Side-chain variants of a minibinder against a bacterial carrier protein

The binder covered a mostly helical surface of a bacterial carrier domain-containing protein, where hydrophobic side chains lay among polar and acidic ones. All structures and binding changes described here were computational predictions rather than experimental observations.

Target sequence: MPDRADIVSRLETVFQDTFDDPDLRIHDAMTAADLDDWDSLQHIVLVLAVERAFGVKLNPAEVGKLENVGKMVDLLLEKTARA

Starting binder, 94 residues: QLRYRFKVPLEGKKDFDKLIIESDKFTLTLKRDGNYVELILEGKKGSKEYDKYIAFMKKFAENSYFEFLYQFEFKKGKKYGNISEKSIEKFLEL

In silico complex, binder last:
Amino acid sequence: MPDRADIVSRLETVFQDTFDDPDLRIHDAMTAADLDDWDSLQHIVLVLAVERAFGVKLNPAEVGKLENVGKMVDLLLEKTARA
Amino acid sequence: QLRYRFKVPLEGKKDFDKLIIESDKFTLTLKRDGNYVELILEGKKGSKEYDKYIAFMKKFAENSYFEFLYQFEFKKGKKYGNISEKSIEKFLEL
């Protein structure tokens, strides 16, 4: 069973790499409004990096429903539990 | 002026007419044309930046990433954001 804390830690690494900020920390309420560099194209880059890191597929409809980083963690937890 | 046209399903996006995404050196317009989205790049031909943006458009169109872009911009409401050179370079590295 995947551990939510492990998903958060792994996702944080993906954010750090994607935004080139090794000090970046994520939290459940975080959105694109909280990061200046999270523009529309960087969003695609982030999604692809997450797919690669977790070995999952994230289609546009699923991603479009995510309100914040916490919801992304919940989705990843669900997808990795199904493996 | 360079124009690309690619087929993107517009599932439930009835209010999509036009999205404008700006960079320092070009304007990228995505415009609905029936069941398709037309991608229009406006900038100076032959510059190093222009060739980079052509590569971006080809990769973007070939991989049909429009739906991700639309979902992101739609959640922000009617605001059109800028994309940075950093974001373009990261995308091209994929």
């Amino acid at each position: 069973m995947p551990d939510r804390a492990d998903i958060v830690s792994r996702l944080e690494t993906v954010f750090q790499d994607t935004f080139d900020d090794p000090d970046l920390r994520i939290h459940d309420a975080m959105t694109a409004a909280d990061l200046d560099d999270w523009d529309s194209l960087q969003h695609i880059v982030l999604v692809l990096a997450v797919e690669r890191a977790f070995g999952v597929k994230l289609n546009p409809a699923e991603v479009g429903k995510l309100e914040n980083v916490g919801k992304m963690v919940d989705l990843l937890l669900e997808k990795t539990a199904r493996a | 002026q360079l124009r690309y046209r690619f087929k993107v399903p517009l599932e439930g996006k009835k209010d999509f007419d036009k999205l404008i995404i700006e960079s320092d050196k070009f304007t990228l317009t995505l415009k609905r044309d029936g069941n398709y989205v037309e991608l229009i790049l406006e900038g100076k031909k032959g510059s190093k930046e222009y060739d980079k943006y052509i590569a971006f458009m080809k990769k973007f169109a070939e991989n049909s990433y429009f739906e991700f872009l639309y979902q992101f911009e739609f959640k922000k409401g009617k605001k059109y954001g800028n994309i940075s050179e950093k974001s373009i370079e990261k995308f091209l590295e994929l």

At the start, binder helix 3 laid Y65, F68 and F72 across a patch that included target H43, I44, V47, L48 and P60. Helix 4 and the loop before it covered target D20, D39, L41 and V45. Each trial mutated the baseline, meaning the best design so far, and was compared with it. Residues belong to the binder unless marked as the target's.

Trial 1 introduced S64K, and predicted binding was improved. The serine in helix 3 had no stable partner, whereas lysine formed a salt bridge with target E51. Its length and positive charge probably suited this acidic neighbor, and the mutation was kept.

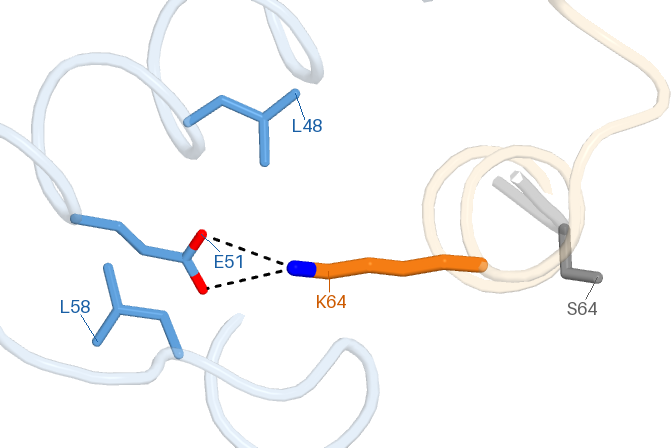
S64K is shown with target L48, E51 and L58, with the old side chain gray, the new one orange and target residues blue. Throughout, dashed lines are the polar contacts of just the one model drawn; only those that persist from model to model count as bonds in the text.

In trial 2, F60M was predicted to strengthen binding. The helix 2 phenylalanine had rested against target L41, while methionine only grazed target L41 and I44. These contacts did not readily explain the gain. M60 joined the baseline.

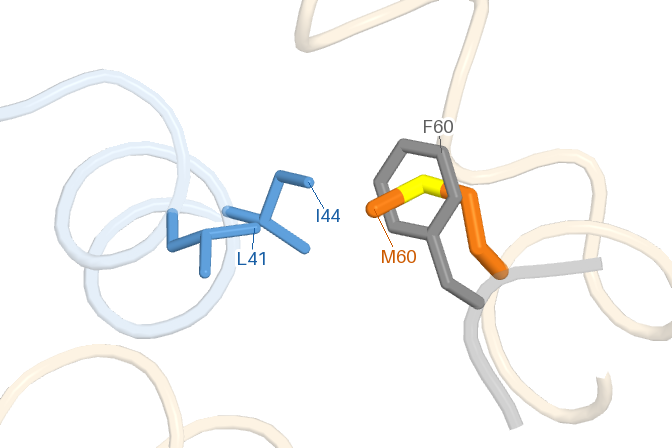
F60M is shown with target L41 and I44.

Trial 3 combined F68L, F74I and K79G, which were predicted to boost binding. In helix 3, leucine retained the ring's hydrophobic contacts with target I44, V47, P60 and V63, while K64 now also reached target P60 and the backbone of target L58. Positions 74 and 79 made no lasting target contact. The smaller leucine may have let the helix settle better, but no mutation was tested separately. All three were carried forward.

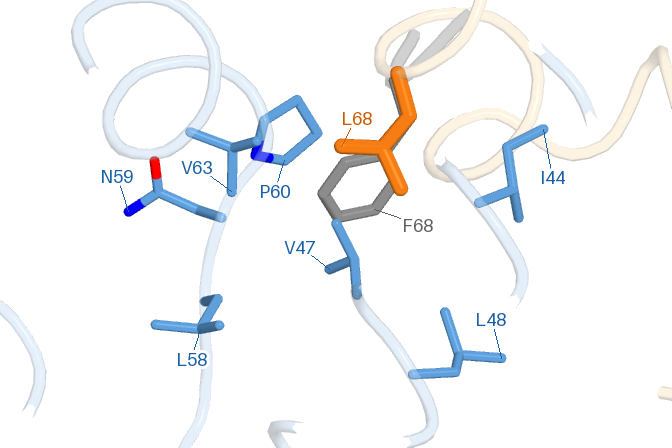
F68L is shown with target I44, V47, P60 and V63.

With K75L in trial 4, predicted binding was greatly reduced. The helix 3 lysine had hydrogen-bonded to the backbone of target G64 and L66, which a leucine side chain cannot do. Leucine instead lay against target S40, H43 and I44, and K64 lost its contacts, suggesting that the binder had shifted. The baseline kept K75.

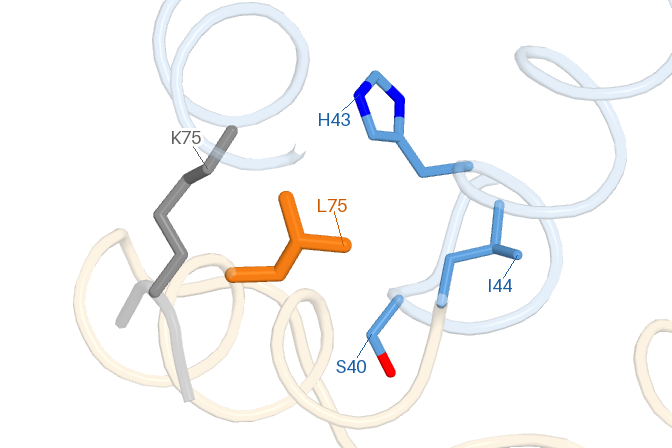
K75L is shown with target S40, H43 and I44, with the old binder laid onto the new pose.

Trial 5 made K64N, Y65R and F72K, and the set was predicted to weaken binding severely. The binder could not be placed reliably, so its new contacts were unknown. Removing the partner of target E51 while swapping two packed helix 3 rings for charged side chains probably disrupted the interface. None was retained.

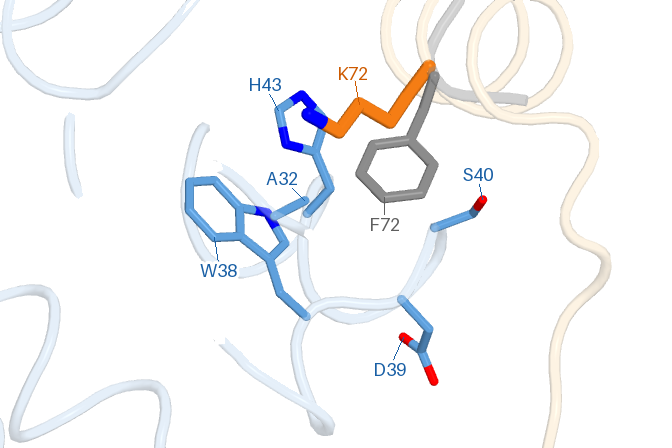
F72K is shown with target A32, W38, D39, S40 and H43.

Q71I, K75L and I83Q, in trial 6, were predicted to diminish binding sharply and were discarded. Again, no dependable arrangement emerged. Q71 had only brushed the target, but K75 had bonded to its backbone, and loop residue I83 had covered target D39 and L41. K75L had been damaging alone, so the other mutations could not be judged.

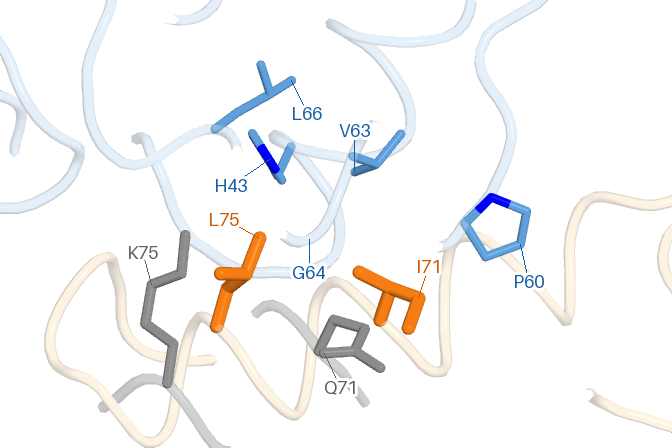
K75L and Q71I are shown with target P60, G64 and L66.

Trial 7 tested K64N alone, and predicted binding was strongly reduced. Asparagine merely skimmed target P60, losing both the salt bridge to target E51 and the hydrogen bond to the backbone of target L58. A short, neutral amide apparently lacked the necessary reach and charge. Lysine stayed.

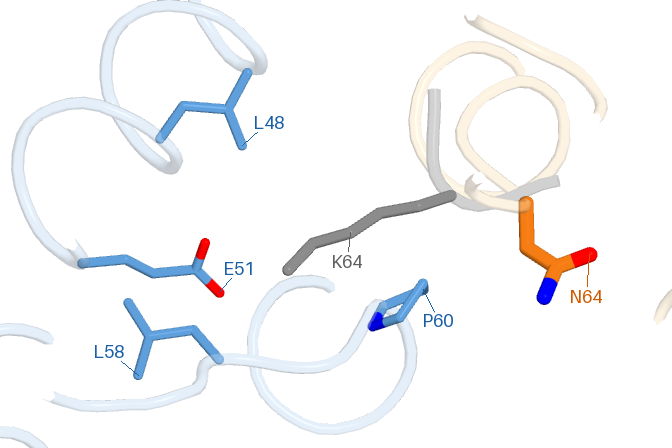
K64N is shown with target E51, L58 and P60.

Trial 8 brought together K58E, F72R and N82K, which were predicted to weaken binding greatly. F72 had nestled among target A32, W38, D39, S40 and H43. Arginine hydrogen-bonded to target H43 but touched only that residue and target S40. Positions 58 and 82 made little or no contact, making the lost ring the likeliest cause. The set was dropped.

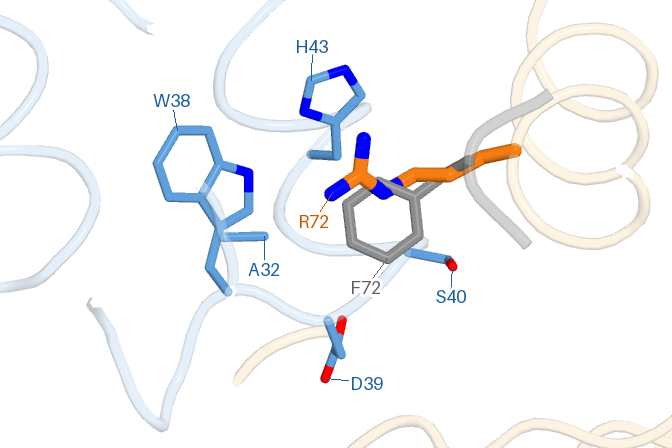
F72R is shown with target A32, W38, D39, S40 and H43.

For K64N, L68I and L69A in trial 9, predicted binding was much reduced. Along helix 3, N64 found no stable partner, I68 lost leucine's contact with target V47, and A69 loosened the contact with target S40. K64N could have accounted for the loss by itself, leaving the other two unresolved. The baseline stood.

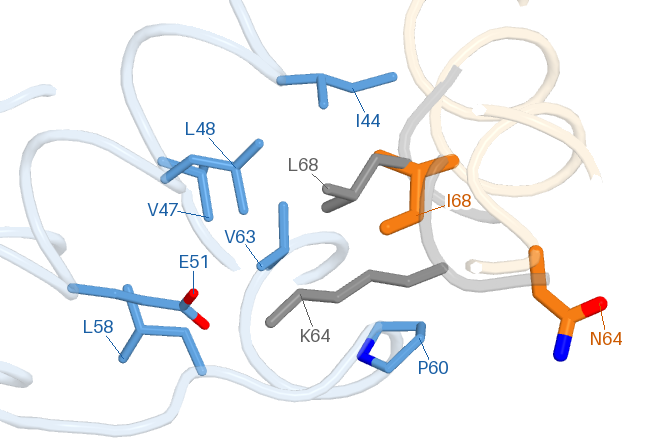
L68I and K64N are shown with target I44, V47, E51 and P60.

In trial 10, E73Q and K75L were predicted to diminish binding substantially. E73 in helix 3 had hydrogen-bonded to target S40, and K75 to the target backbone, but neither replacement held a contact. This fitted the earlier K75L result without isolating the cost of E73Q. Neither was kept.

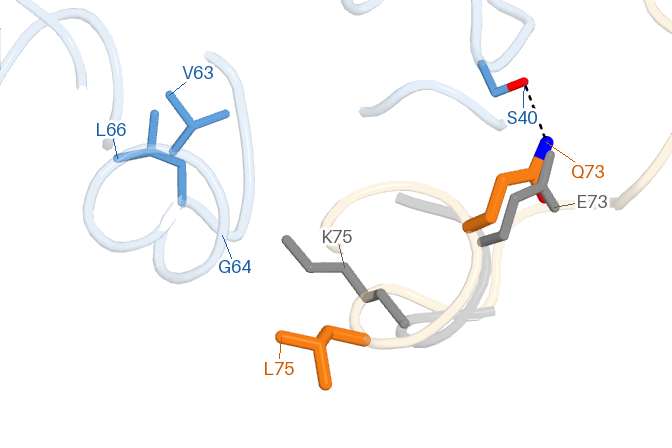
K75L and E73Q are shown with target S40, G64 and L66.

Trial 11 paired Y50P with F56L, and predicted binding was improved. Both lay in helix 2, where position 50 had no steady target partner and L56 touched target L41 more lightly than phenylalanine had. The contacts offered no clear explanation, although an effect within the binder was possible. Both entered the baseline.

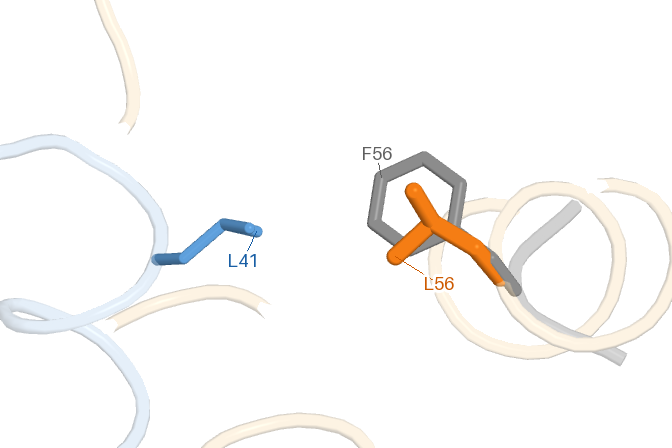
F56L is shown with target L41.

K64M and F72H, in trial 12, were predicted to weaken binding markedly. Methionine still met target P60 but lost lysine's polar bonds. Histidine hydrogen-bonded to target H43 and the backbone of target W38, yet gave up target A32 and D39. The new bonds apparently could not offset the combined losses, and the pair was rejected.

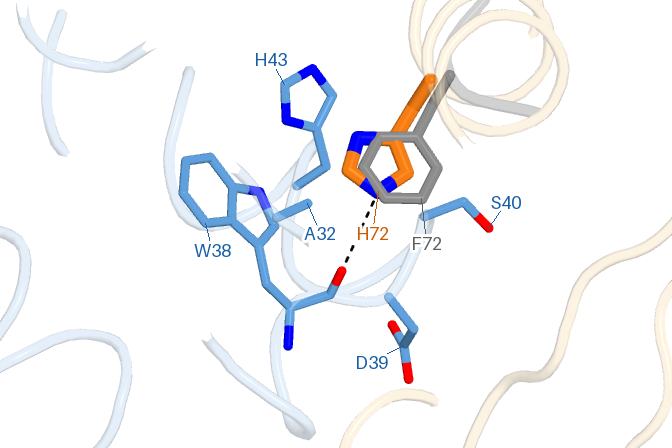
F72H is shown with target A32, W38, D39, S40 and H43.

Trial 13 made F72K alone, which was predicted to diminish binding greatly. Like arginine, lysine reached target S40 and H43 but not target A32, W38 or D39. A flexible, charged chain seemed unable to fill this site as the broad, nonpolar ring did. F72 remained.

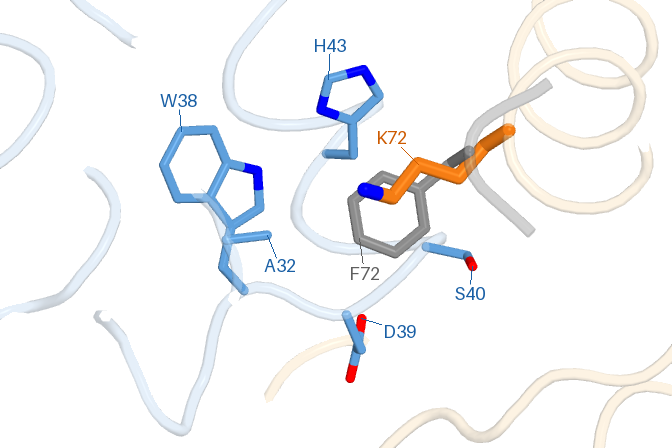
F72K is shown with target A32, W38, D39, S40 and H43.

Trial 14 introduced N82R and K90D, and the pair was predicted to strengthen binding. Position 82, in a strand, only grazed target D39 either way. In helix 4, K90 had formed a salt bridge with target D20 and bonded to the backbone of target T18. Aspartate instead hydrogen-bonded to target Q42 and lay against target V45. That exchange may have helped, although neither mutation was isolated. Both were adopted.

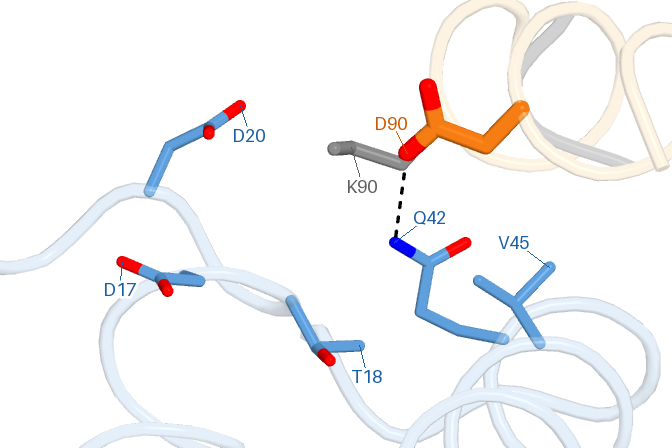
K90D is shown with target T18, D20, Q42 and V45.

After D90N in trial 15, predicted binding was essentially unchanged. Asparagine packed less closely but preserved the hydrogen bond to target Q42, suggesting that a negative charge was not required here. The baseline kept D90.

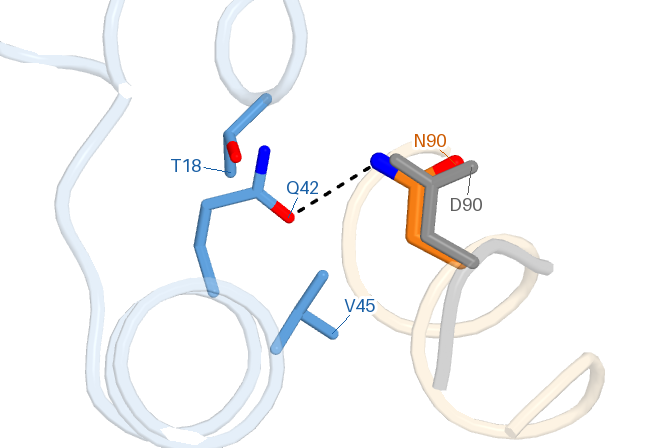
D90N is shown with target T18, Q42 and V45.

Trial 16 combined S87M with D90N, and predicted binding was sharply reduced. Methionine in helix 4 touched target D39 without serine's hydrogen bond, N90 only brushed target Q42 and V45, and K86 lost its salt bridge to target D20. Since D90N alone had been tolerated, the bulkier, nonpolar residue at 87 was probably responsible. Neither was carried forward.

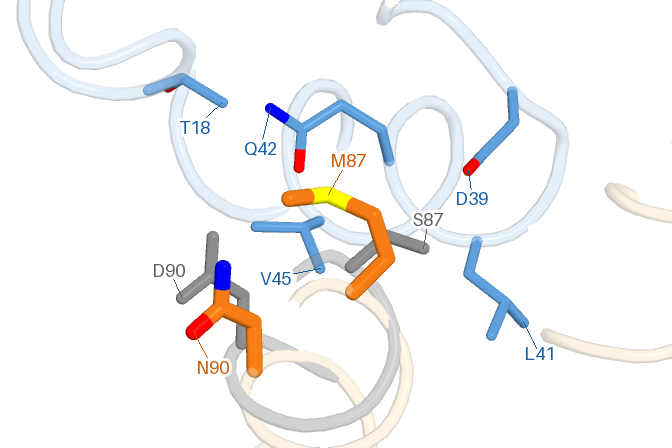
S87M and D90N are shown with target D39, L41, Q42 and V45.

In trial 17, L68Y was predicted to weaken binding severely. Leucine had sat among target I44, V47, P60 and V63, whereas the tyrosine variant had no trustworthy placement. Phenylalanine had fitted here in earlier designs, so the hydroxyl may have been more troublesome than the ring in this hydrophobic patch. L68 stayed.

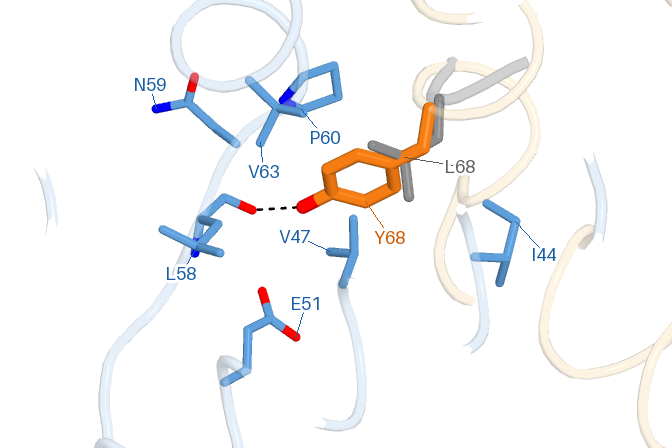
L68Y is shown with target I44, V47, P60 and V63.

The best design overall came from trial 14 and carried Y50P, F56L, F60M, S64K, F68L, F74I, K79G, N82R and K90D. Its predicted binding was greatly improved over the start, and its interface was modelled with confidence.

Final binder: QLRYRFKVPLEGKKDFDKLIIESDKFTLTLKRDGNYVELILEGKKGSKEPDKYIALMKKMAENKYFELLYQFEIKKGKGYGRISEKSIEDFLEL

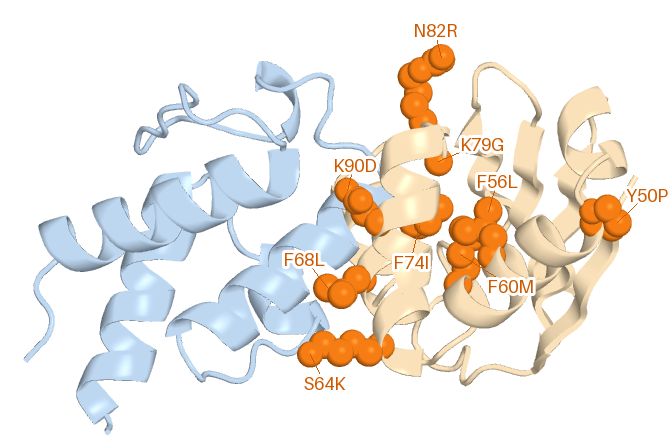
The final complex is shown with the target pale blue, the binder pale orange and side chains that differ from the start as orange spheres.

The predictions favored an interface carried by helix 3, with lysine at 64 facing target E51, leucine at 68 in the hydrophobic patch, and phenylalanine at 72 beside target W38 and H43. They also preferred lysine to leucine at 75, although in the final model K76 supplied the backbone bond to target L66. In helix 4, they favored a small hydrogen-bonding serine at 87 near target D39, and aspartate or asparagine at 90 near target Q42. Y65, I83, I88, F91 and L94 added hydrophobic cover but were never varied alone. The changes to avoid, by these predictions, were neutral residues at 64, tyrosine at 68, charged or polar residues at 72, leucine at 75 and probably bulk at 87.